Substitutions in a nanobody directed at an Arf-GAP domain

The site posed a mixed chemical problem: a binder had to cover nonpolar helical side chains while satisfying the charged groups and exposed backbone of the neighbouring loops. The target was an Arf-GAP domain-containing protein from Protostomia, and the binder was a nanobody. All structures and binding outcomes described here were computed, and none came from an assay.

Target sequence: MAAREKTRDELDMQTLRELASLPANKFCFDCGQRGTTYVNVTIGAFVCSACGGLLRGLNPPHRVKSLTVCSFTEVEMDRIKSRGNENNSTVPGQSTNAPQTNTKNPFL

Starting nanobody: EVQLVESGGGLVQAGGSLRLSCVASGIPVERSALAWYRQPPGNERDWVATIFRRTISLADSVKGRFTVSRDNAKNTLYLQMNSLEPEDTATYYCWDKLRKIWGQGTLVTVSS

Predicted complex (target, then binder):
Amino acid sequence: MAAREKTRDELDMQTLRELASLPANKFCFDCGQRGTTYVNVTIGAFVCSACGGLLRGLNPPHRVKSLTVCSFTEVEMDRIKSRGNENNSTVPGQSTNAPQTNTKNPFL
Amino acid sequence: EVQLVESGGGLVQAGGSLRLSCVASGIPVERSALAWYRQPPGNERDWVATIFRRTISLADSVKGRFTVSRDNAKNTLYLQMNSLEPEDTATYYCWDKLRKIWGQGTLVTVSS
């Protein structure tokens, strides 16, 4: 029987810190800038604050959450764990194994 | 001055393919949030696709048939349309989200 346990949010924050330390996730998915403090939870990609703001303004908008102050649903956490920046070279509904080019920085 | 000029529209038979181009001037497409919309005859303008850097979104009605790409050297956005259906008949517009600028449109007619 557990004593006081960490909340799901606390456990999720630990998981997100670990994921953010993975090499591909340290650089913004959209612009390649180092320093990813947000997640595009619509696709599970790590992004910088500037790209996060622009993504929220798209039509339809993407949902963007801060890594440090937001809570995440189970679906969002699963998406972030399974995708991240490395696996997001493929848009939803496309093959995961055939990026458009094989020579480019995944962040560019 | 930002301008968007669409081209590539025309008459195509059902099941055919067509590639639309949107040439931008005054902005680099690689840093812009650009979209394709279409307006079927007698109907409202419908969203088709958006591209922002590496993030691409497509309307459900065109997923699997349409793709979006860009050529940064030519400052051009593309819409590749495959497996065209008569319901895809519309005037297609390029849109710059940030500057709220439309192109003039290019007509696509899909015959059965």
């Amino acid at each position: 029987m557990a004593a006081r346990e960490k909340t799901r949010d606390e456990l999720d924050m630990q998981t997100l810190r670990e994921l953010a330390s993975l090499p591909a996730n340290k650089f913004c998915f959209d612009c390649g800038q180092r320093g990813t403090t947000y997640v595009n939870v619509t696709i599970g990609a790590f992004v910088c604050s500037a790209c996060g703001g622009l993504l929220r303004g798209l039509n339809p908008p993407h949902r963007v959450k801060s890594l440090t102050v937001c809570s995440f649903t189970e679906v969002e956490m699963d998406r972030i764990k399974s995708r991240g920046n490395e696996n997001n070279s493929t848009v939803p509904g496309q093959s995961t194994n055939a990026p458009q080019t094989n020579t480019k920085n995944p962040f560019l | 001055e930002v301008q968007l000029v669409e081209s590539g529209g025309g008459l195509v038979q059902a099941g055919g393919s067509l590639r639309l181009s949107c040439v931008a001037s005054g902005i680099p497409v690689e840093r812009s949030a650009l979209a394709w919309y279409r307006q079927p005859p007698g109907n409202e303008r419908d969203w088709v696709a958006t591209i922002f850097r590496r993030t691409i979104s497509l309307a459900d009605s065109v997923k699997g048939r349409f793709t979006v790409s860009r050529d940064n050297a030519k400052n051009t956005l593309y819409l590749q349309m495959n497996s065209l259906e008569p319901e895809d008949t519309a005037t297609y517009y390029c849109w710059d989200k940030l500057r709220k600028i439309w192109g003039q449109g290019t007509l696509v007619t899909v015959s059965s």

Numbering ran sequentially along each chain, following no antibody scheme. A script chose the substitutions, always in the binder, and each variant was built from and compared with the incumbent, the best design up to that point.

Variant 1 changed F to I at position 52 and K to N at position 97. F52, in CDR2, had rested against target D30, C51, L54, L55 and L58, and K97, in CDR3, had hydrogen-bonded to the backbone of target G57. Carrying both, the binder was predicted to attach far less firmly. No reliable binding geometry emerged. Isoleucine may have covered the leucine patch less well than a flat ring, although either substitution could have been responsible.

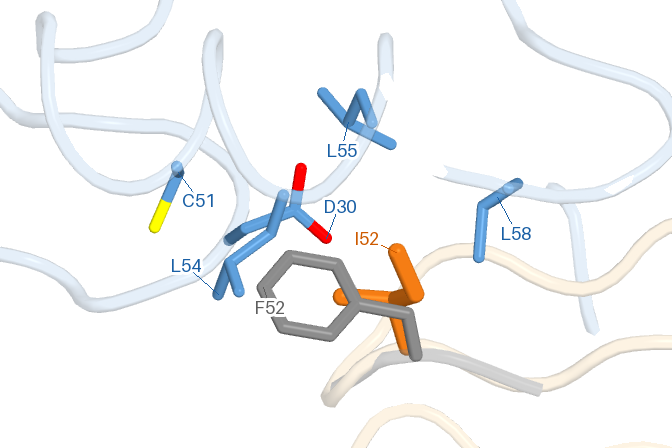
F to I at position 52 beside target D30, C51, L54, L55 and L58, with the old side chain gray, the new one orange and target residues blue. Dashes in these pictures mark polar contacts in a single prediction; the text goes by what most predictions agree on, which may be fewer bonds.

Variant 2 changed F to I at position 52, R to Y at 53, R to L at 54 and K to V at 97. R53 had touched target D30 and C31, while R54 had touched target F107 and hydrogen-bonded to D30 and the F29 backbone. For modelled binding, the set was strongly detrimental. The complex could not be placed reliably, perhaps because packing and polar contacts were disturbed together.

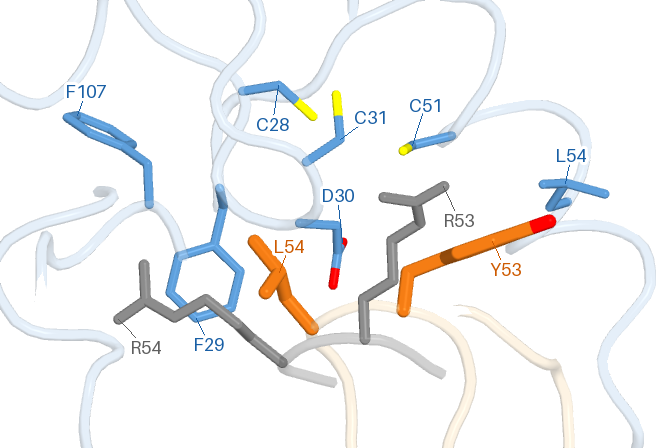
R to L at position 54 and R to Y at 53, overlaid on the incumbent's pose near target F29, D30, C31 and F107.

Variant 3 changed R to Y at positions 53 and 54, T to N at 55 and I to T at 56. Beside the arginines, T55 had hydrogen-bonded to target D30 and touched L55 and H62, and I56 had met target V91. The computed call was far worse. No dependable pose formed, plausibly because so much of the loop around target D30 had been replaced.

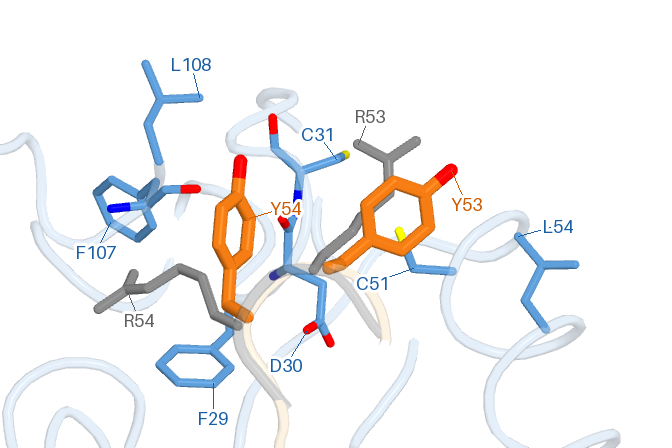
R to Y at positions 53 and 54, overlaid on the incumbent's pose near target F29, D30, C31 and F107.

Variant 4 changed F to L at position 52 and R to S at 53, which had covered the target's leucine patch and its D30 and C31. With these, the binder was expected to hold far less firmly. Its placement was uncertain, and two smaller side chains may have left too little surface in contact.

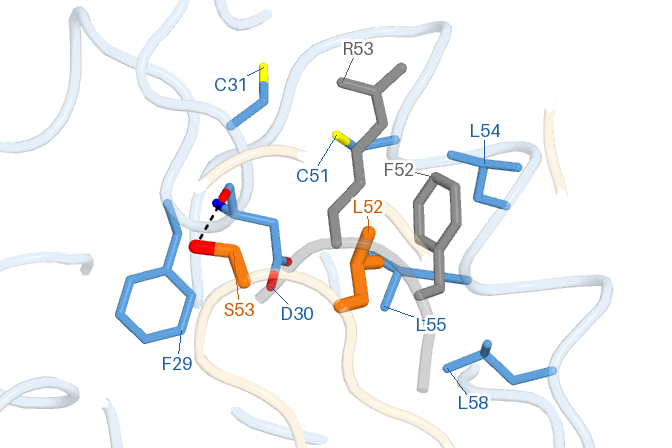
F to L at position 52 and R to S at 53, with target D30, C31, L54 and L55.

Variant 5 changed R to M at position 54, which had bonded to the target's F29 backbone, and S to R at 57, which had only grazed target H62. As far as predicted binding went, the pair was very harmful. No trustworthy geometry resulted. Methionine lacks arginine's hydrogen-bond donors, but added bulk at 57 was also a possible cause.

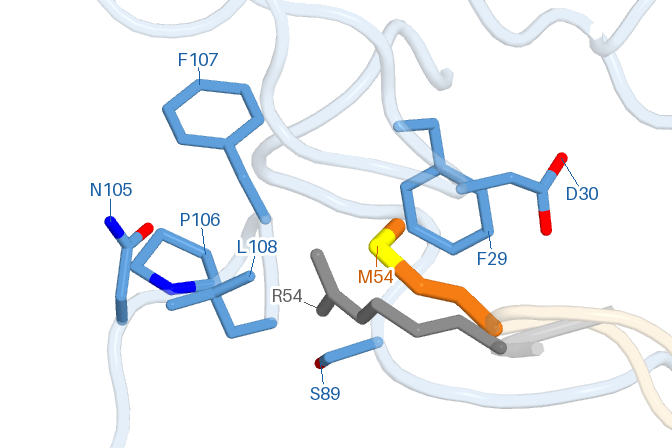
R to M at position 54, overlaid on the incumbent's pose near target F29, D30 and F107.

Variant 6 changed T to N at position 50, F to V at 52, R to K at 53 and R to Y at 54. T50 had touched target L58 and bonded to the N59 backbone, and the others had spanned the leucine patch and the target's D30 loop. The prediction was far worse. Without a credible pose, the loss could not be traced to any one substitution.

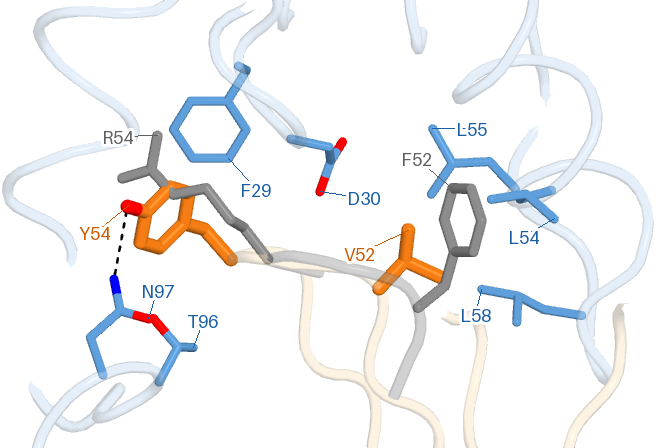
R to Y at position 54 and F to V at 52, with target F29, D30, L54, L55 and L58.

Variant 7 changed S to F at position 57, at the edge of target H62, and R to N at 99, which had no persistent contact. Carrying these, the binder was predicted to attach less firmly. F57 lay against target T42 and H62, and binder Y37 gained a bond to the target's N59 backbone, but the pose shifted and F52 left target L58. Accommodating the new ring may have cost more than it returned.

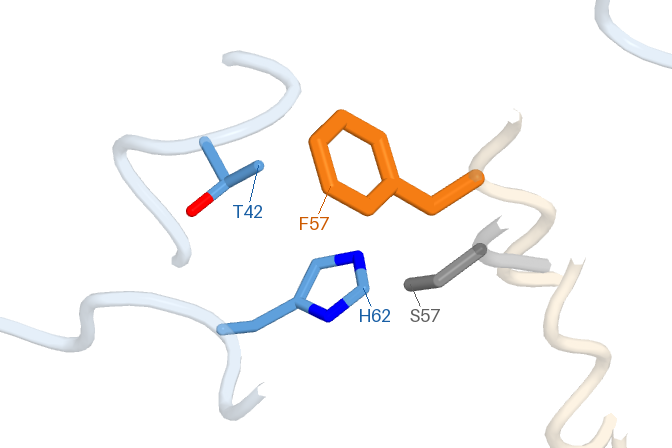
S to F at position 57, with target T42 and H62.

Variant 8 changed I to R at position 56, S to D at 57, L to T at 58 and K to Y at 97. I56 had met target V91, S57 had grazed H62 and K97 had bonded to G57, while the binder's own L58 had no lasting partner. For computed binding, the set was beneficial, and all four substitutions passed into the new incumbent. D57 touched target P60 and hydrogen-bonded to H62. Y97 lay against target L58 and N59 and bonded to the N59 backbone. R56 only brushed the target, and T58 made no steady contact.

A carboxylate suits a histidine donor, and tyrosine offers both a packing face and hydrogen bonding, so D57 and Y97 were the likeliest contributors, though neither was isolated. The gain came despite a shifted pose that parted F52 from target L58, the R54 backbone from target D30, and T55 from target H62.

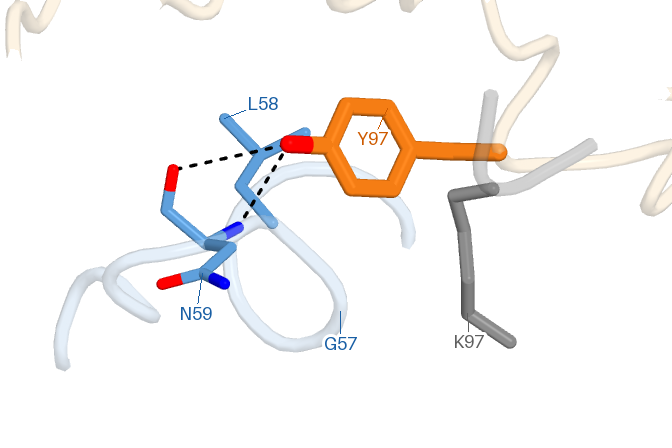
K to Y at position 97, with target G57, L58 and N59.

Variant 9 changed F to L at position 52, T to S at 55, D to G at 57 and L to Y at 98. F52 and L98 had shared target L54, while T55 and D57 had bonded to target D30 and H62, respectively. The modelled call was worse. In a different pose, L52 reached the target leucines but not C51, S55 bonded to H62, G57 made little contact, and Y98 met target C31 and C51. The rearranged contacts apparently failed to replace those given up.

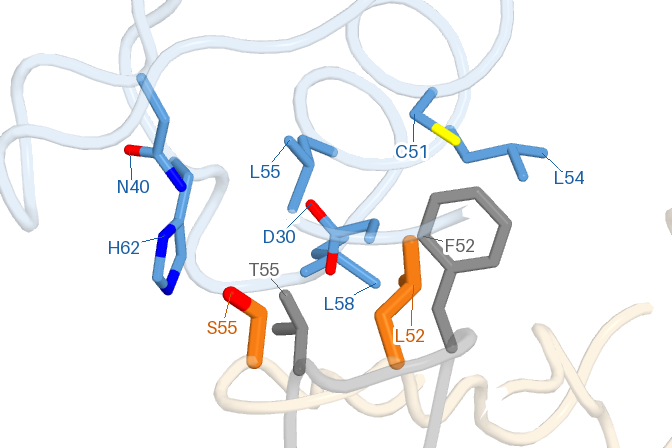
F to L at position 52 and T to S at 55, with target D30, L54, L55, L58 and H62.

Variant 10 changed E to R at position 30, R to Y at 53, R to I at 56 and D to T at 57. E30 had no stable partner, R53 had touched target D30 and C31, R56 had brushed G93 and Q94, and D57 had engaged P60 and H62. The binder was predicted to attach about as firmly, and the incumbent stayed. Y53 additionally reached target C51, while T57 touched H62 without a hydrogen bond, and R30 and I56 added little contact. Gains and losses may have cancelled.

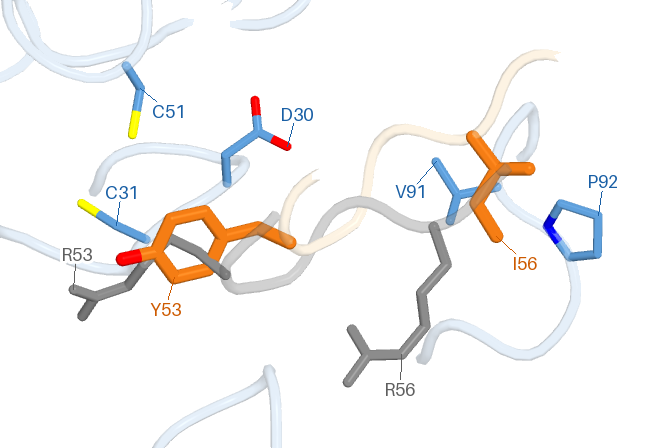
R to Y at position 53 and R to I at 56, with target D30, C31, C51, V91 and P92.

Variant 11 changed R to N at position 53, T to F at 55, Y to V at 97 and L to W at 98. The first two had contacted target D30, Y97 had engaged L58 and N59, and L98 had touched L54. For expected binding, the combination was severely detrimental. No reliable complex formed, possibly because large rings crowded the interface while hydrogen-bonding groups were removed.

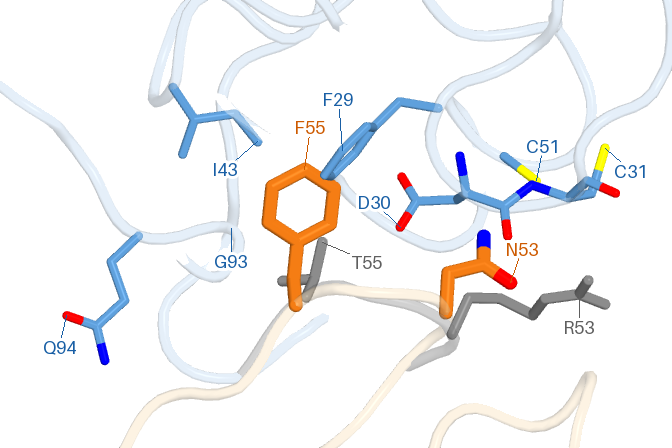
T to F at position 55 and R to N at 53, overlaid on the incumbent's pose near target F29, D30, C31 and I43.

Variant 12 changed R to Y at position 53, D to T at 57, Y to R at 97 and L to N at 98. Their former partners included target D30, H62, N59 and L54, respectively. The predicted call was worse. Y53 touched target D30 and C31, T57 touched H62, R97 bonded to the G57 backbone, and N98 had no steady partner. Binder W47 and T50 also lost their bonds to target N59. Since variant 10 had tolerated Y53 with T57, lost CDR3 packing was the likelier cause.

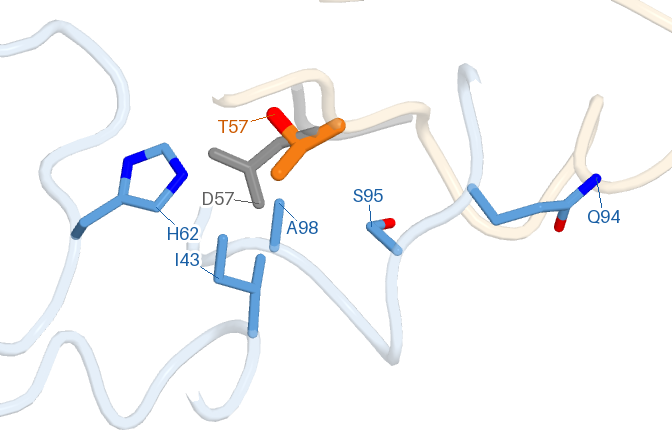
D to T at position 57 near target I43, H62 and Q94, with the incumbent overlaid on the new pose.

Variant 13 changed R to K at position 53, which had touched target D30 and C31, and L to F at 98, which had touched target L54. So altered, the binder was modelled as holding with about equal firmness, and neither substitution was kept. Both residues retained those partners, and K53 added target C51, although binder Y37 and W47 lost their bonds to N59. Preserving charge at 53 and nonpolar character at 98 probably limited the effect.

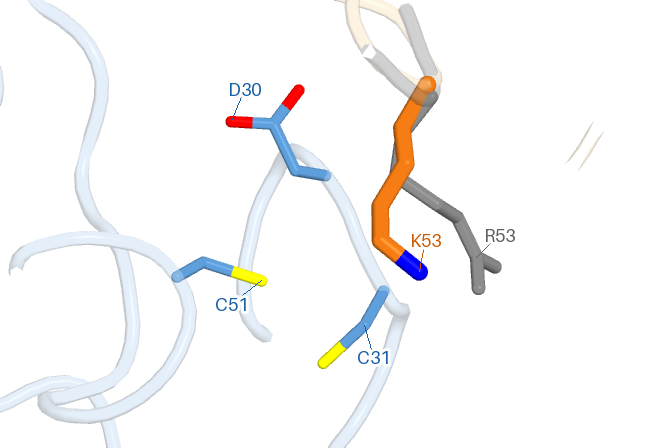
R to K at position 53, with target D30, C31 and C51.

Variant 14 changed F to D at position 52 and L to I at 98, both previously against target L54. In terms of predicted binding, the pair was highly detrimental. No pose could be trusted. A carboxylate facing leucines and the like-charged target D30 seemed a likelier cause than the conservative change at 98.

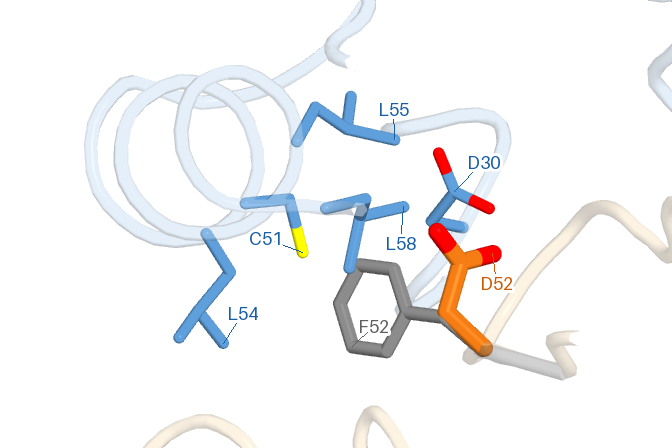
F to D at position 52, overlaid on the incumbent's pose near target D30, C51, L54, L55 and L58.

Variant 15 changed A to M at position 33, R to T at 53, R to Q at 54 and R to N at 56. A33 and R56 had only skimmed the target, R53 had touched its D30 and C31, and R54 had touched F29 and bonded to S89. The computed verdict was far worse. The geometry was unresolved, but removing three positive charges from the loop facing target D30 may have contributed.

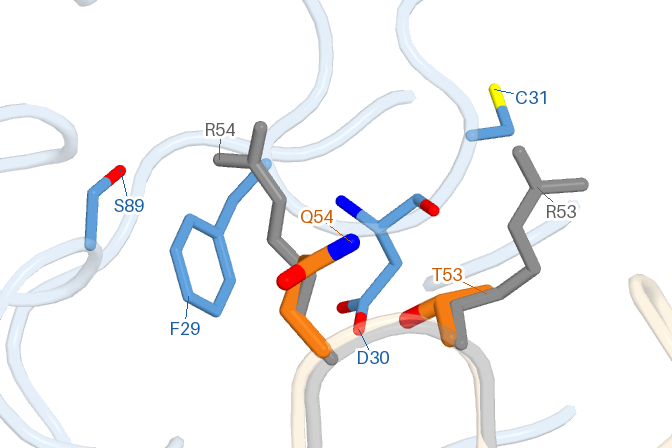
R to Q at position 54 and R to T at 53, overlaid on the incumbent's pose near target F29, D30, C31 and S89.

Variant 16 changed T to H at position 50, which had engaged target L58 and N59, and R to Y at 54, which had engaged target F29 and S89. Carrying both, the binder was expected to attach far less firmly. It found no convincing placement. Either ring may have fitted poorly where a short or flexible polar side chain had bonded.

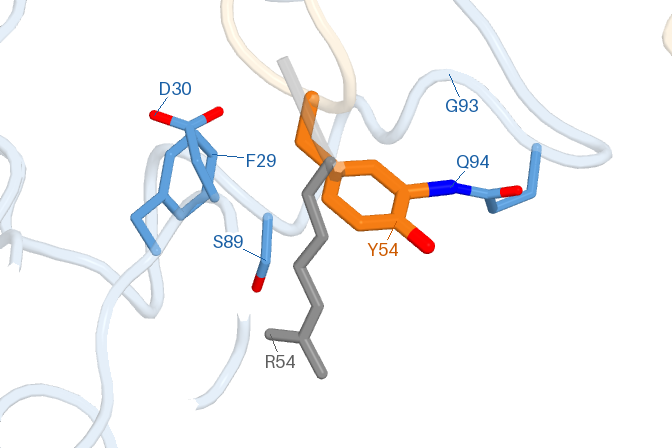
R to Y at position 54, with target F29, D30, S89, G93 and Q94.

Variant 17 changed R to Y at position 53, which had touched target D30 and C31, and R to K at 56, which had brushed target G93 and Q94. For predicted binding, the pair was strongly beneficial, and this variant became the incumbent. Y53 covered target D30, C31 and C51, and K56 lay against V91. In the shifted pose, R54 lost its bond to target S89 and regained its backbone bond to D30. The ring and lysine's methylene chain plausibly improved packing. Y53 had brought no net gain in variants 10 and 12, which lacked both D57 and K56, so its value may have depended on its neighbours, or K56 may have supplied much of the gain.

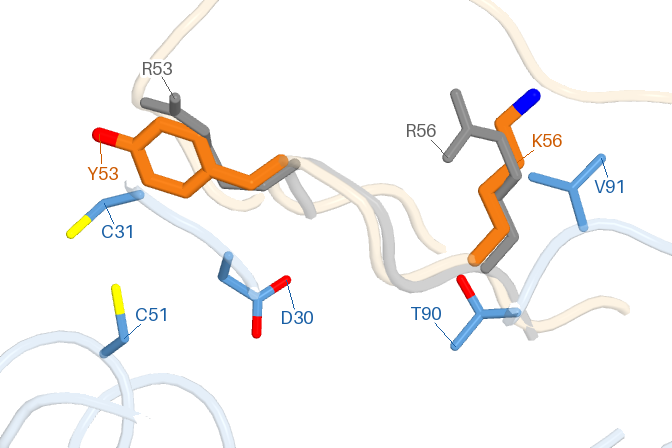
R to Y at position 53 and R to K at 56, with target D30, C31, C51, T90 and V91.

Variant 17 was the best design overall, differing from the start by Y53, K56, D57, T58 and Y97. It was predicted to bind far better than the starting nanobody, with moderate confidence in the modelled interface.

Final nanobody: EVQLVESGGGLVQAGGSLRLSCVASGIPVERSALAWYRQPPGNERDWVATIFYRTKDTADSVKGRFTVSRDNAKNTLYLQMNSLEPEDTATYYCWDYLRKIWGQGTLVTVSS

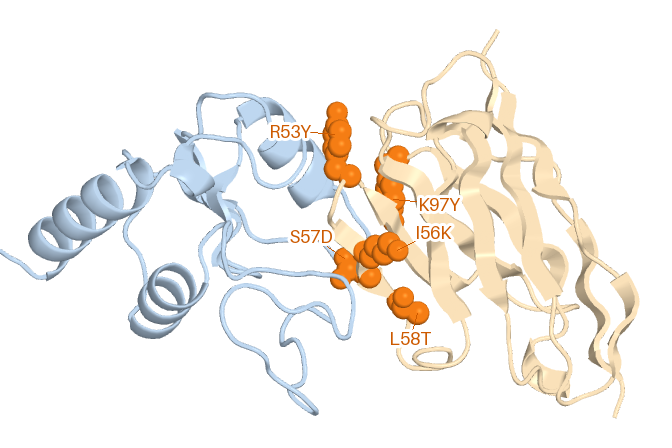
The final complex, with the target pale blue, the binder pale orange and side chains that differ from the start as orange spheres.

The predictions favored an interface carried mainly by CDR2. They preferred an aromatic F52 over target C51, L54 and L55, with Y53 beside the cysteines, R54 against F29 and a small, hydroxyl-bearing T55 bonding to D30. The best design also had a long K56 against target V91 and an acidic D57 at target H62. Binder Y37, W47, T50 and Y97 supplied hydrogen bonds to target N59, and a nonpolar residue at 98, leucine or phenylalanine, covered target L54.

The predictions disfavored every variant that replaced T50, F52, R54 or T55, and both that removed Y97. Because substitutions always came in groups, these preferences remained inferences. Within that limit, the changes to avoid were aliphatic or acidic residues at 52, loss of arginine at 54, larger side chains at 50 and 55, and loss of packing at 97 and 98.